# Shaping a helical minibinder against a SpoIIAA-like protein

A lone phenylalanine sits on a loop of the target, a SpoIIAA-like protein from Pontibacter, in a site otherwise rich in tyrosines, aliphatic side chains and acidic residues.

Target sequence: MVYFYSDYLQMEYYSAQRVLISQWYASCNSLQYRNALIKFLRLTRDLGIKYAVNDQRLLPSLSEDDLNWTLDVYLRSFCEAPLQRFAIVNPFDAEASRQTKSILHNKHHQVPFETHIFEDLTSAYDWLLNGNAK

Starting minibinder: MDEQFKRLRRVAEELIEELEEAGFPREAIEVLKAMLKGIKNPKDAKKFIRGLYRVFFAFRASNQ

Predicted complex (target, then binder):
């Protein structure tokens, strides 16, 4: 079921696997970015989502303001999500990839569920369903 | 070809390769590759990628 559809992002729930997929396709403005992340959190709570993939291959680097908001504001709420496993498919953009790693290695907010970065969808899928990271 | 379109094509190519490695039928892979060759703009590439994700998840579910 598609819960969010736009030119820059689609959120779809695959009930057979019980996986929520966020697929980024393009840049968006700051309001669109922040509302999308808030929508993701609401969906995880409303649907009891345990497994999610954030496919960020096409996500460009964030502005300094949006990066700081993600680190300082969003991560607190993200840590409260009912997730057990959260997979990221790594951005192609080098700066976006560096930002993603910086967010996950943030020492001020310890994410209480498993998170991992993958280079392709297959590796992320296998890890989410089977727990094998390689 | 602009950078956005190149990256969209790269995602589509990677998804087709992943389907092939997972055992998706050879004739269907050839059709998908031919369809990708005919895609000429970012809007059609995004639509194709959305379809490839659904094919991926349907195929993996049927092989569980």
């Amino acid at each position: 079921m598609v819960y969010f559809y736009s030119d820059y992002l689609q959120m779809e729930y695959y009930s057979a696997q019980r996986v929520l997929i966020s697929q980024w396709y393009a840049s968006c403005n700051s309001l669109q970015y922040r509302n999308a992340l808030i929508k993701f959190l609401r969906l995880t709570r409303d649907l009891g989502i345990k497994y999610a993939v954030n496919d960020q291959r096409l996500l460009p680097s964030l502005s300094e303001d949006d990066l700081n908001w993600t680190l300082d504001v969003y991560l607190r709420s993200f840590c409260e999500a009912p997730l057990q496993r959260f997979a990221i498919v790594n951005p192609f953009d080098a700066e976006a990839s560096r930002q993603t790693k910086s967010i996950l290695h943030n020492k001020h907010h310890q994410v209480p569920f498993e998170t991992h970065i993958f280079e392709d969808l297959t590796s992320a899928y296998d890890w989410l369903l089977n727990g094998n990271a390689k | 070809m602009d950078e956005q379109f190149k990256r969209l094509r790269r995602v589509a190519e990677e998804l087709i390769e992943e389907l092939e490695e997972a055992g998706f039928p050879r004739e269907a892979i050839e059709v998908l590759k031919a369809m990708l060759k005919g895609i000429k703009n970012p809007k059609d590439a995004k639509k194709f990628i959305r379809g490839l994700y659904r094919v991926f998840f349907a195929f993996r579910a049927s092989n569980q």

Every structure and outcome here is a computed prediction, with no affinity measurement behind it. Each step makes one or more substitutions in the template, the best design so far.

At the start, binder helix 1 lies along target Leu58, Phe92 and Leu121. Binder helix 3 crosses the target's strands, reaching from Asp7 and Tyr25 to Tyr125 and Asp126.

## Around the target's Asp7 and Tyr25 loops

Step 1 changes binder lysine 46 to arginine, and the design ranks worse. The lysine, in helix 3, rests on target Tyr25 and hydrogen bonds to the backbone of target Asp7. Arginine keeps the tyrosine contact and trades the backbone bond for a salt bridge with the same aspartate. Meanwhile, binder Arg7 loses its salt bridge to target Asp93, so an attractive local pairing may carry costs elsewhere. The template is unchanged.

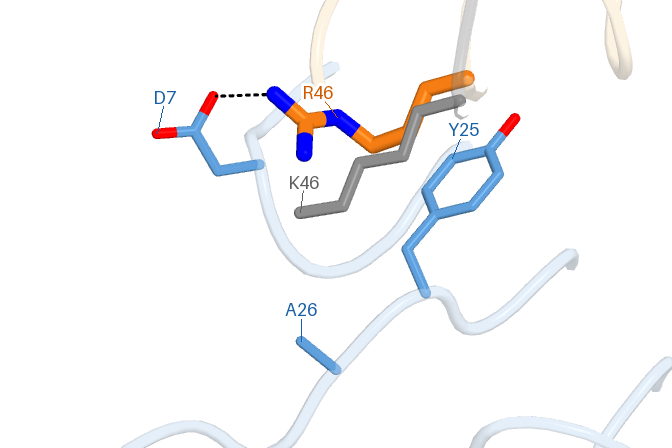
Binder lysine 46 to arginine, with the old side chain gray, the new one orange, and target Asp7, Tyr25 and Ala26 blue. In every panel, a dashed line is a polar contact in that particular model; the text goes by what most predictions agree on, which may be fewer bonds.

Step 2 combines valine 11 to tryptophan, lysine 46 to tyrosine and tyrosine 53 to arginine, and the modelled interface deteriorates sharply. In the template, binder Val11 fits against target Arg57, Leu58 and Phe92, while binder Tyr53 hydrogen bonds to target Asp55 and Arg57. The variant cannot be placed reliably on the target. Tryptophan may be too bulky, or the new arginine may repel target Arg57, but the causes cannot be separated.

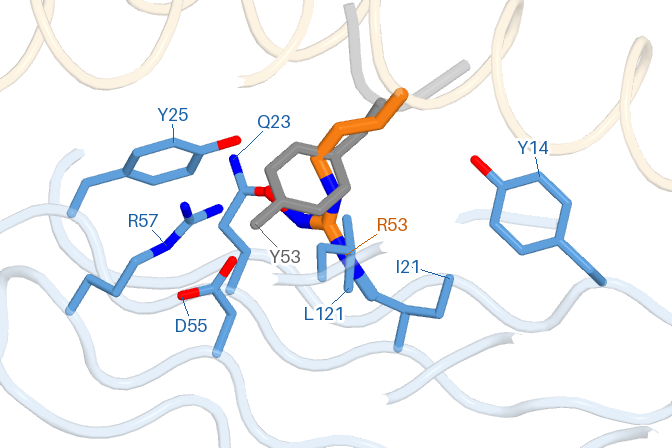
Binder tyrosine 53 to arginine, among target residues including Gln23, Asp55, Arg57 and Leu121.

Step 3 brings together leucine 8 to glutamine, lysine 46 to arginine and glutamine 64 to aspartate, and is predicted to be beneficial. In helix 1, binder Gln8 preserves the leucine's contact with target Leu58 and adds a hydrogen bond to the backbone of target Tyr25. Nearby, binder Gln4 gains bonds to the backbone of both residues. Binder Arg46 now engages target Asp7 through both a salt bridge and a backbone bond, and the terminal Asp64 retains a hydrogen bond to target Tyr125.

Binder Arg50 and Tyr53 give up some contacts, which the new polar interactions plausibly outweigh. Since Arg46 alone ranks worse, the gain seems to need one or both of its companions. All three substitutions enter the template.

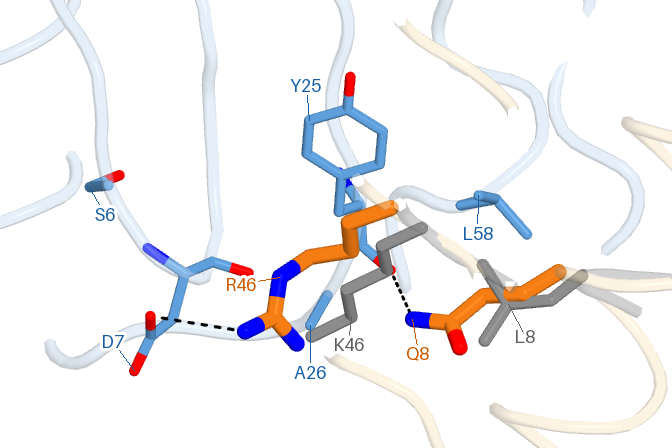
Binder lysine 46 to arginine and leucine 8 to glutamine, with target Asp7, Tyr25 and Leu58.

## Helix 3 along the strands and target Tyr125

Step 4 changes binder phenylalanine 57 to isoleucine and is predicted to be deleterious. The ring lies against target Tyr14, Gln17, Val19, Ile21, Leu121 and Tyr125. Isoleucine reaches only Tyr14, Ile21 and Tyr125 of that set, and the backbone hydrogen bond to target Gln17 disappears. Hydrophobicity alone appears insufficient here, as a shorter, branched side chain covers less of this broad patch. Phe57 stays.

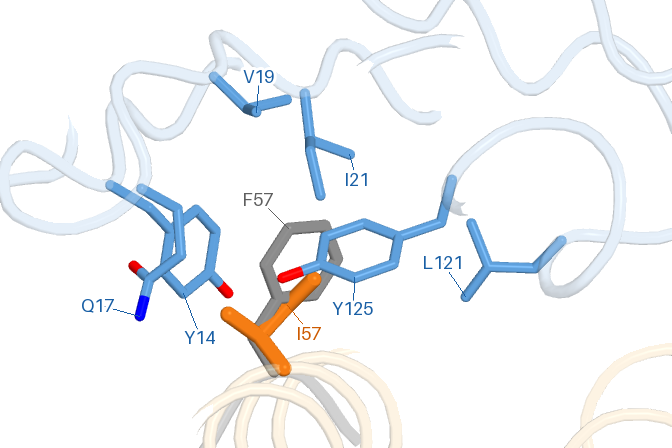
Binder phenylalanine 57 to isoleucine, with target Tyr14, Gln17, Val19, Ile21, Leu121 and Tyr125.

With arginine 46 to histidine, arginine 54 to lysine and arginine 60 to lysine, step 5 ranks worse than the template. Binder His46 still touches target Asp7 and Tyr25 but loses its salt bridge and backbone bond to the aspartate. Binder Lys54 lets go of target Glu12 and Tyr14, whereas binder Lys60 maintains the salt bridge to target Asp126. The hydrogen bonds from binder Gln4 and Gln8 also vanish. The blame cannot be assigned, but the same conservative exchange evidently preserves contacts at one position and loses them at another.

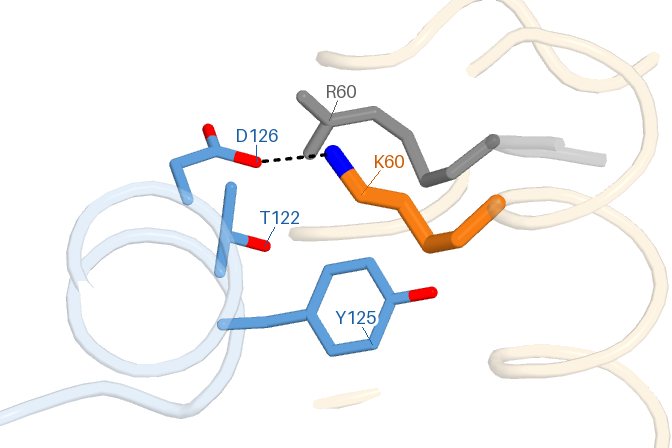
Binder arginine 60 to lysine, beside target Thr122, Tyr125 and Asp126.

## Helix 1, from target Phe92 to Thr122

Step 6, binder arginine 7 to asparagine, is predicted to be neutral. Asparagine remains against target Phe92 but lacks the charge to form a salt bridge with target Asp93. That bridge seems to contribute little, as is common for ion pairs competing with water, so its loss is also a doubtful explanation for step 1. The template retains arginine.

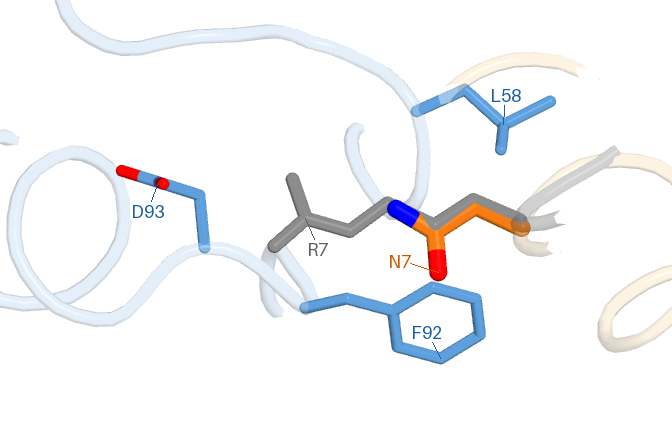
Binder arginine 7 to asparagine, near target Leu58, Phe92 and Asp93.

Step 7 changes binder glutamate 18 to aspartate, and the modelled interface improves. Glutamate forms a salt bridge with target Arg57, presses against the like-charged target Asp120, and hydrogen bonds to target Leu121 and Thr122 at the start of a helix. Aspartate gives up the salt bridge and the bond to Leu121, but still touches that leucine and bonds to both the backbone and side chain of Thr122.

The shorter side chain remains near target Asp120 without pressing on it. A carboxylate suits the free backbone amides at a helix's beginning, and aspartate may serve them with less crowding and less flexibility to lose. Asp18 joins the template.

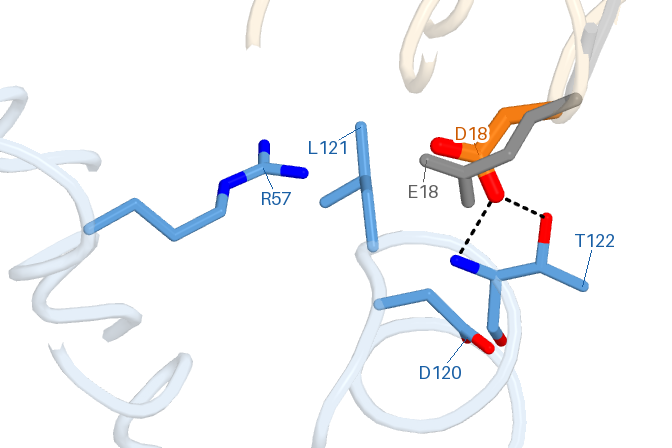
Binder glutamate 18 to aspartate, with target Arg57, Asp120, Leu121 and Thr122.

In step 8, binder glutamate 21 to asparagine leaves the ranking essentially unchanged. Glutamate only grazes target Thr122, and asparagine finds no lasting partner. This part of helix 1 appears too peripheral for the exchange to matter, and it is not kept.

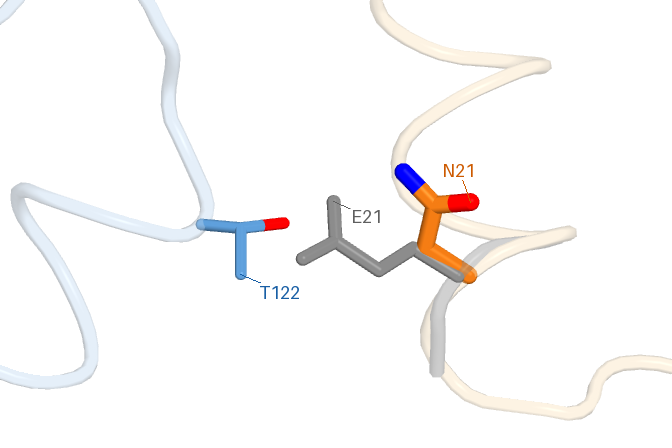
Binder glutamate 21 to asparagine, near target Thr122.

## Across both binding helices

Step 9 combines glutamate 21 to isoleucine, arginine 50 to alanine and arginine 54 to methionine, and ranks about level with the template. Binder position 21 remains marginal. Binder Arg50 had rested on target Tyr5 and Gln10, and binder Arg54 had paired with target Glu12 while lying against Tyr14. Their replacements merely brush the surface, while binder Tyr53 regains contact with target Gln23. Unless the effects cancel, these arginines matter less than their contacts suggest. None of the substitutions is carried forward.

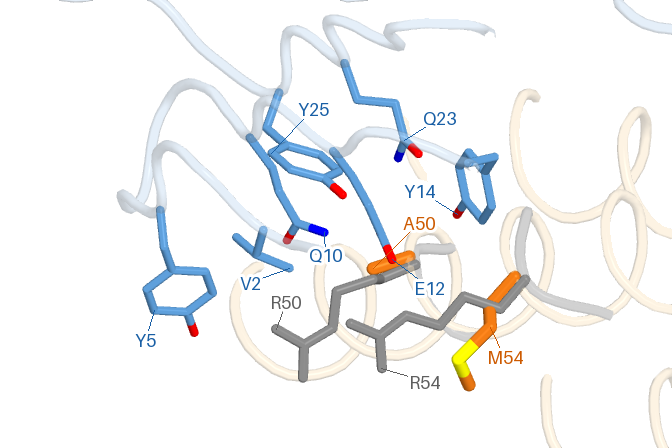
Binder arginine 50 to alanine and arginine 54 to methionine, over target residues including Tyr5, Gln10, Glu12 and Tyr14.

Step 10 introduces aspartate 18 to arginine, arginine 60 to proline and aspartate 64 to glutamate, and ranks far worse. No dependable bound arrangement emerges, so only the old contacts offer clues. Arginine removes the carboxylate that bonds to target Thr122. Proline cannot pair with target Asp126 and, lacking an amide hydrogen, may also disrupt binder helix 3.

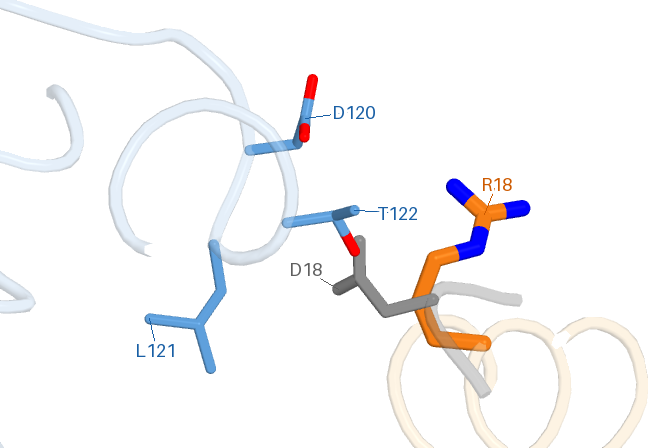
Binder aspartate 18 to arginine, with target Asp120, Leu121 and Thr122.

For step 11, binder glutamine 4 to leucine, the prediction is neutral. In the current template, this glutamine near the start of helix 1 only skims target Tyr25 and Ala26. Leucine settles against the alanine, but so small a hydrophobic contact apparently adds little. Gln4 remains.

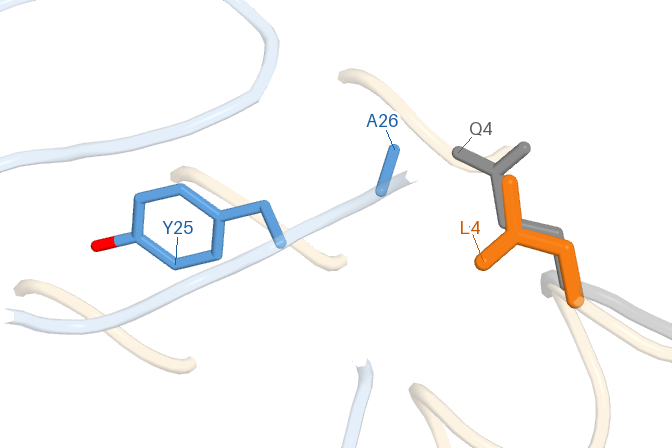
Binder glutamine 4 to leucine, beside target Tyr25 and Ala26.

Step 12 joins glutamine 8 to glutamate, arginine 50 to proline and arginine 60 to methionine, a set predicted to be strongly deleterious. The binder's placement becomes uncertain. Alanine at position 50 is tolerated in step 9, so helix distortion by proline is a likelier cause than the loss of that arginine. In addition, glutamate cannot donate a hydrogen bond to the backbone of target Tyr25, and methionine offers no charge to target Asp126. Any of these may contribute.

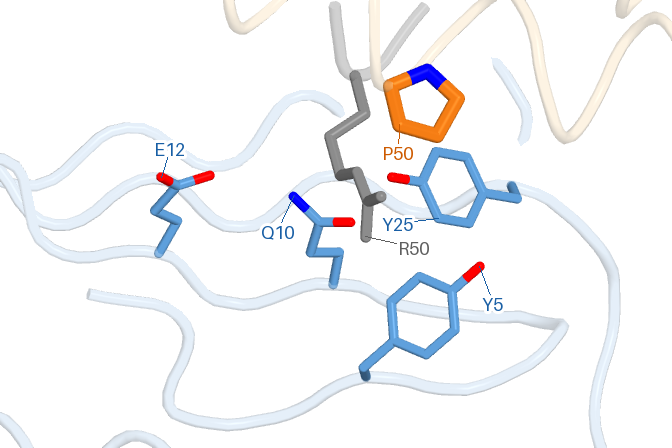
Binder arginine 50 to proline, with target Tyr5, Gln10, Glu12 and Tyr25.

After arginine 7 to phenylalanine, isoleucine 49 to valine and phenylalanine 57 to arginine in step 13, the design ranks far worse. There is no trustworthy model of its contacts. Replacing binder Phe57 would put a charge against the nonpolar target Val19, Ile21 and Leu121, a plausible problem given step 4. Shortening binder Ile49 could also loosen its fit against target Gln23 and Tyr25, though no substitution is isolated here.

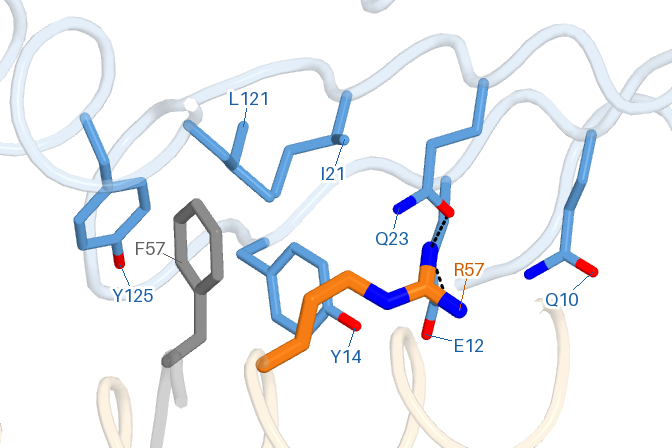
Binder phenylalanine 57 to arginine, among target residues including Tyr14, Ile21, Leu121 and Tyr125.

Step 14 changes leucine 15 to asparagine, arginine 46 to lysine and arginine 60 to threonine, and the modelled interface deteriorates greatly. Binder Asn15 exchanges hydrophobic contact with target Leu121 for a hydrogen bond to target Arg57. Binder Lys46 keeps the salt bridge to target Asp7. Binder Thr60 bonds to target Gln17 and Tyr125 but cannot form the bridge to Asp126, and binder Asp64 loses its own bond to that tyrosine. The new hydrogen bonds seem not to repay the lost packing and charge pairing, although each substitution's share is unknown.

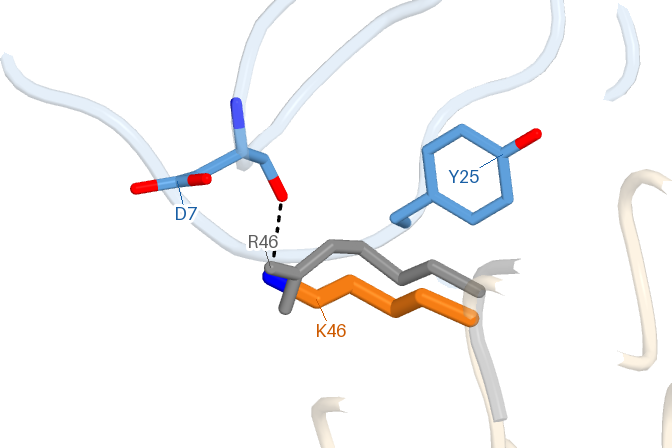
Binder arginine 46 to lysine, with target Asp7 and Tyr25.

## A binder loop and the face of helix 3

Step 15, binder isoleucine 39 to alanine, ranks about the same as the template. Neither side chain makes a persistent target contact from this loop, which fits the lack of change. Isoleucine is retained.

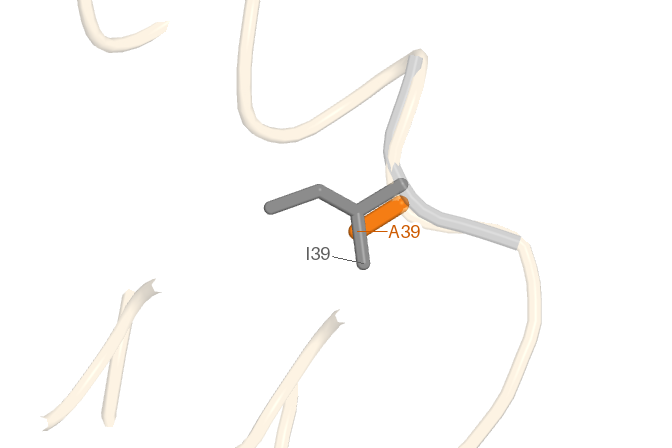
Binder isoleucine 39 to alanine, with no target residue close enough to be drawn.

Step 16 changes binder phenylalanine 56 to histidine and is predicted to be strongly deleterious. From helix 3, phenylalanine spans target Leu121 and Tyr125, whereas histidine holds only the leucine. Elsewhere, binder Asp18 gains backbone hydrogen bonds, but binder Glu21 comes near the like-charged target Asp120. The smaller, more polar ring probably covers this hydrophobic helix face poorly, and the template keeps Phe56.

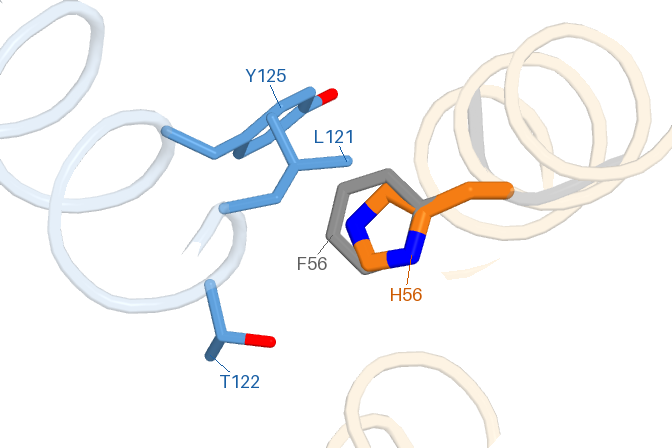
Binder phenylalanine 56 to histidine, with target Leu121, Thr122 and Tyr125.

## The whole interface

The best design is the template from step 7, carrying leucine 8 to glutamine, glutamate 18 to aspartate, lysine 46 to arginine and glutamine 64 to aspartate. It ranks far better than the start, and its interface is predicted with confidence.

Final sequence: MDEQFKRQRRVAEELIEDLEEAGFPREAIEVLKAMLKGIKNPKDARKFIRGLYRVFFAFRASND

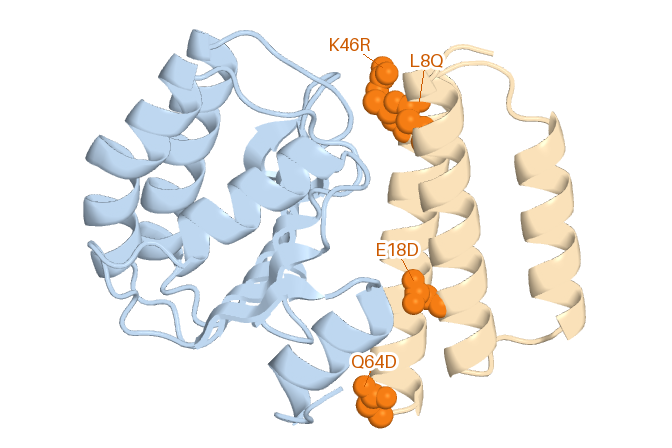
The whole final complex, with the target pale blue, the binder pale orange and the side chains that differ from the start as orange spheres.

The predictions favor large, nonpolar aromatic rings at binder positions 56 and 57, covering the patch around target Leu121 and Tyr125. They also favor a short carboxylate at binder position 18, beside target Thr122. Single substitutions support each of these preferences.

Less directly, they favor keeping binder Val11 and Leu15 as aliphatic contacts and binder Tyr53 as a partner for target Asp55. The same tentative evidence supports a hydrogen bond donor at binder position 8, and positive charges at positions 46 and 60 facing target Asp7 and Asp126. Binder positions 4, 7, 21 and 39 tolerate the single substitutions tried, and 50 and 54 tolerate alanine and methionine together.

The changes to avoid are smaller or more polar side chains on the hydrophobic patch and, on the evidence of combined substitutions only, proline in helix 3, great bulk at binder position 11, and arginine at binder positions 18, 53 or 57.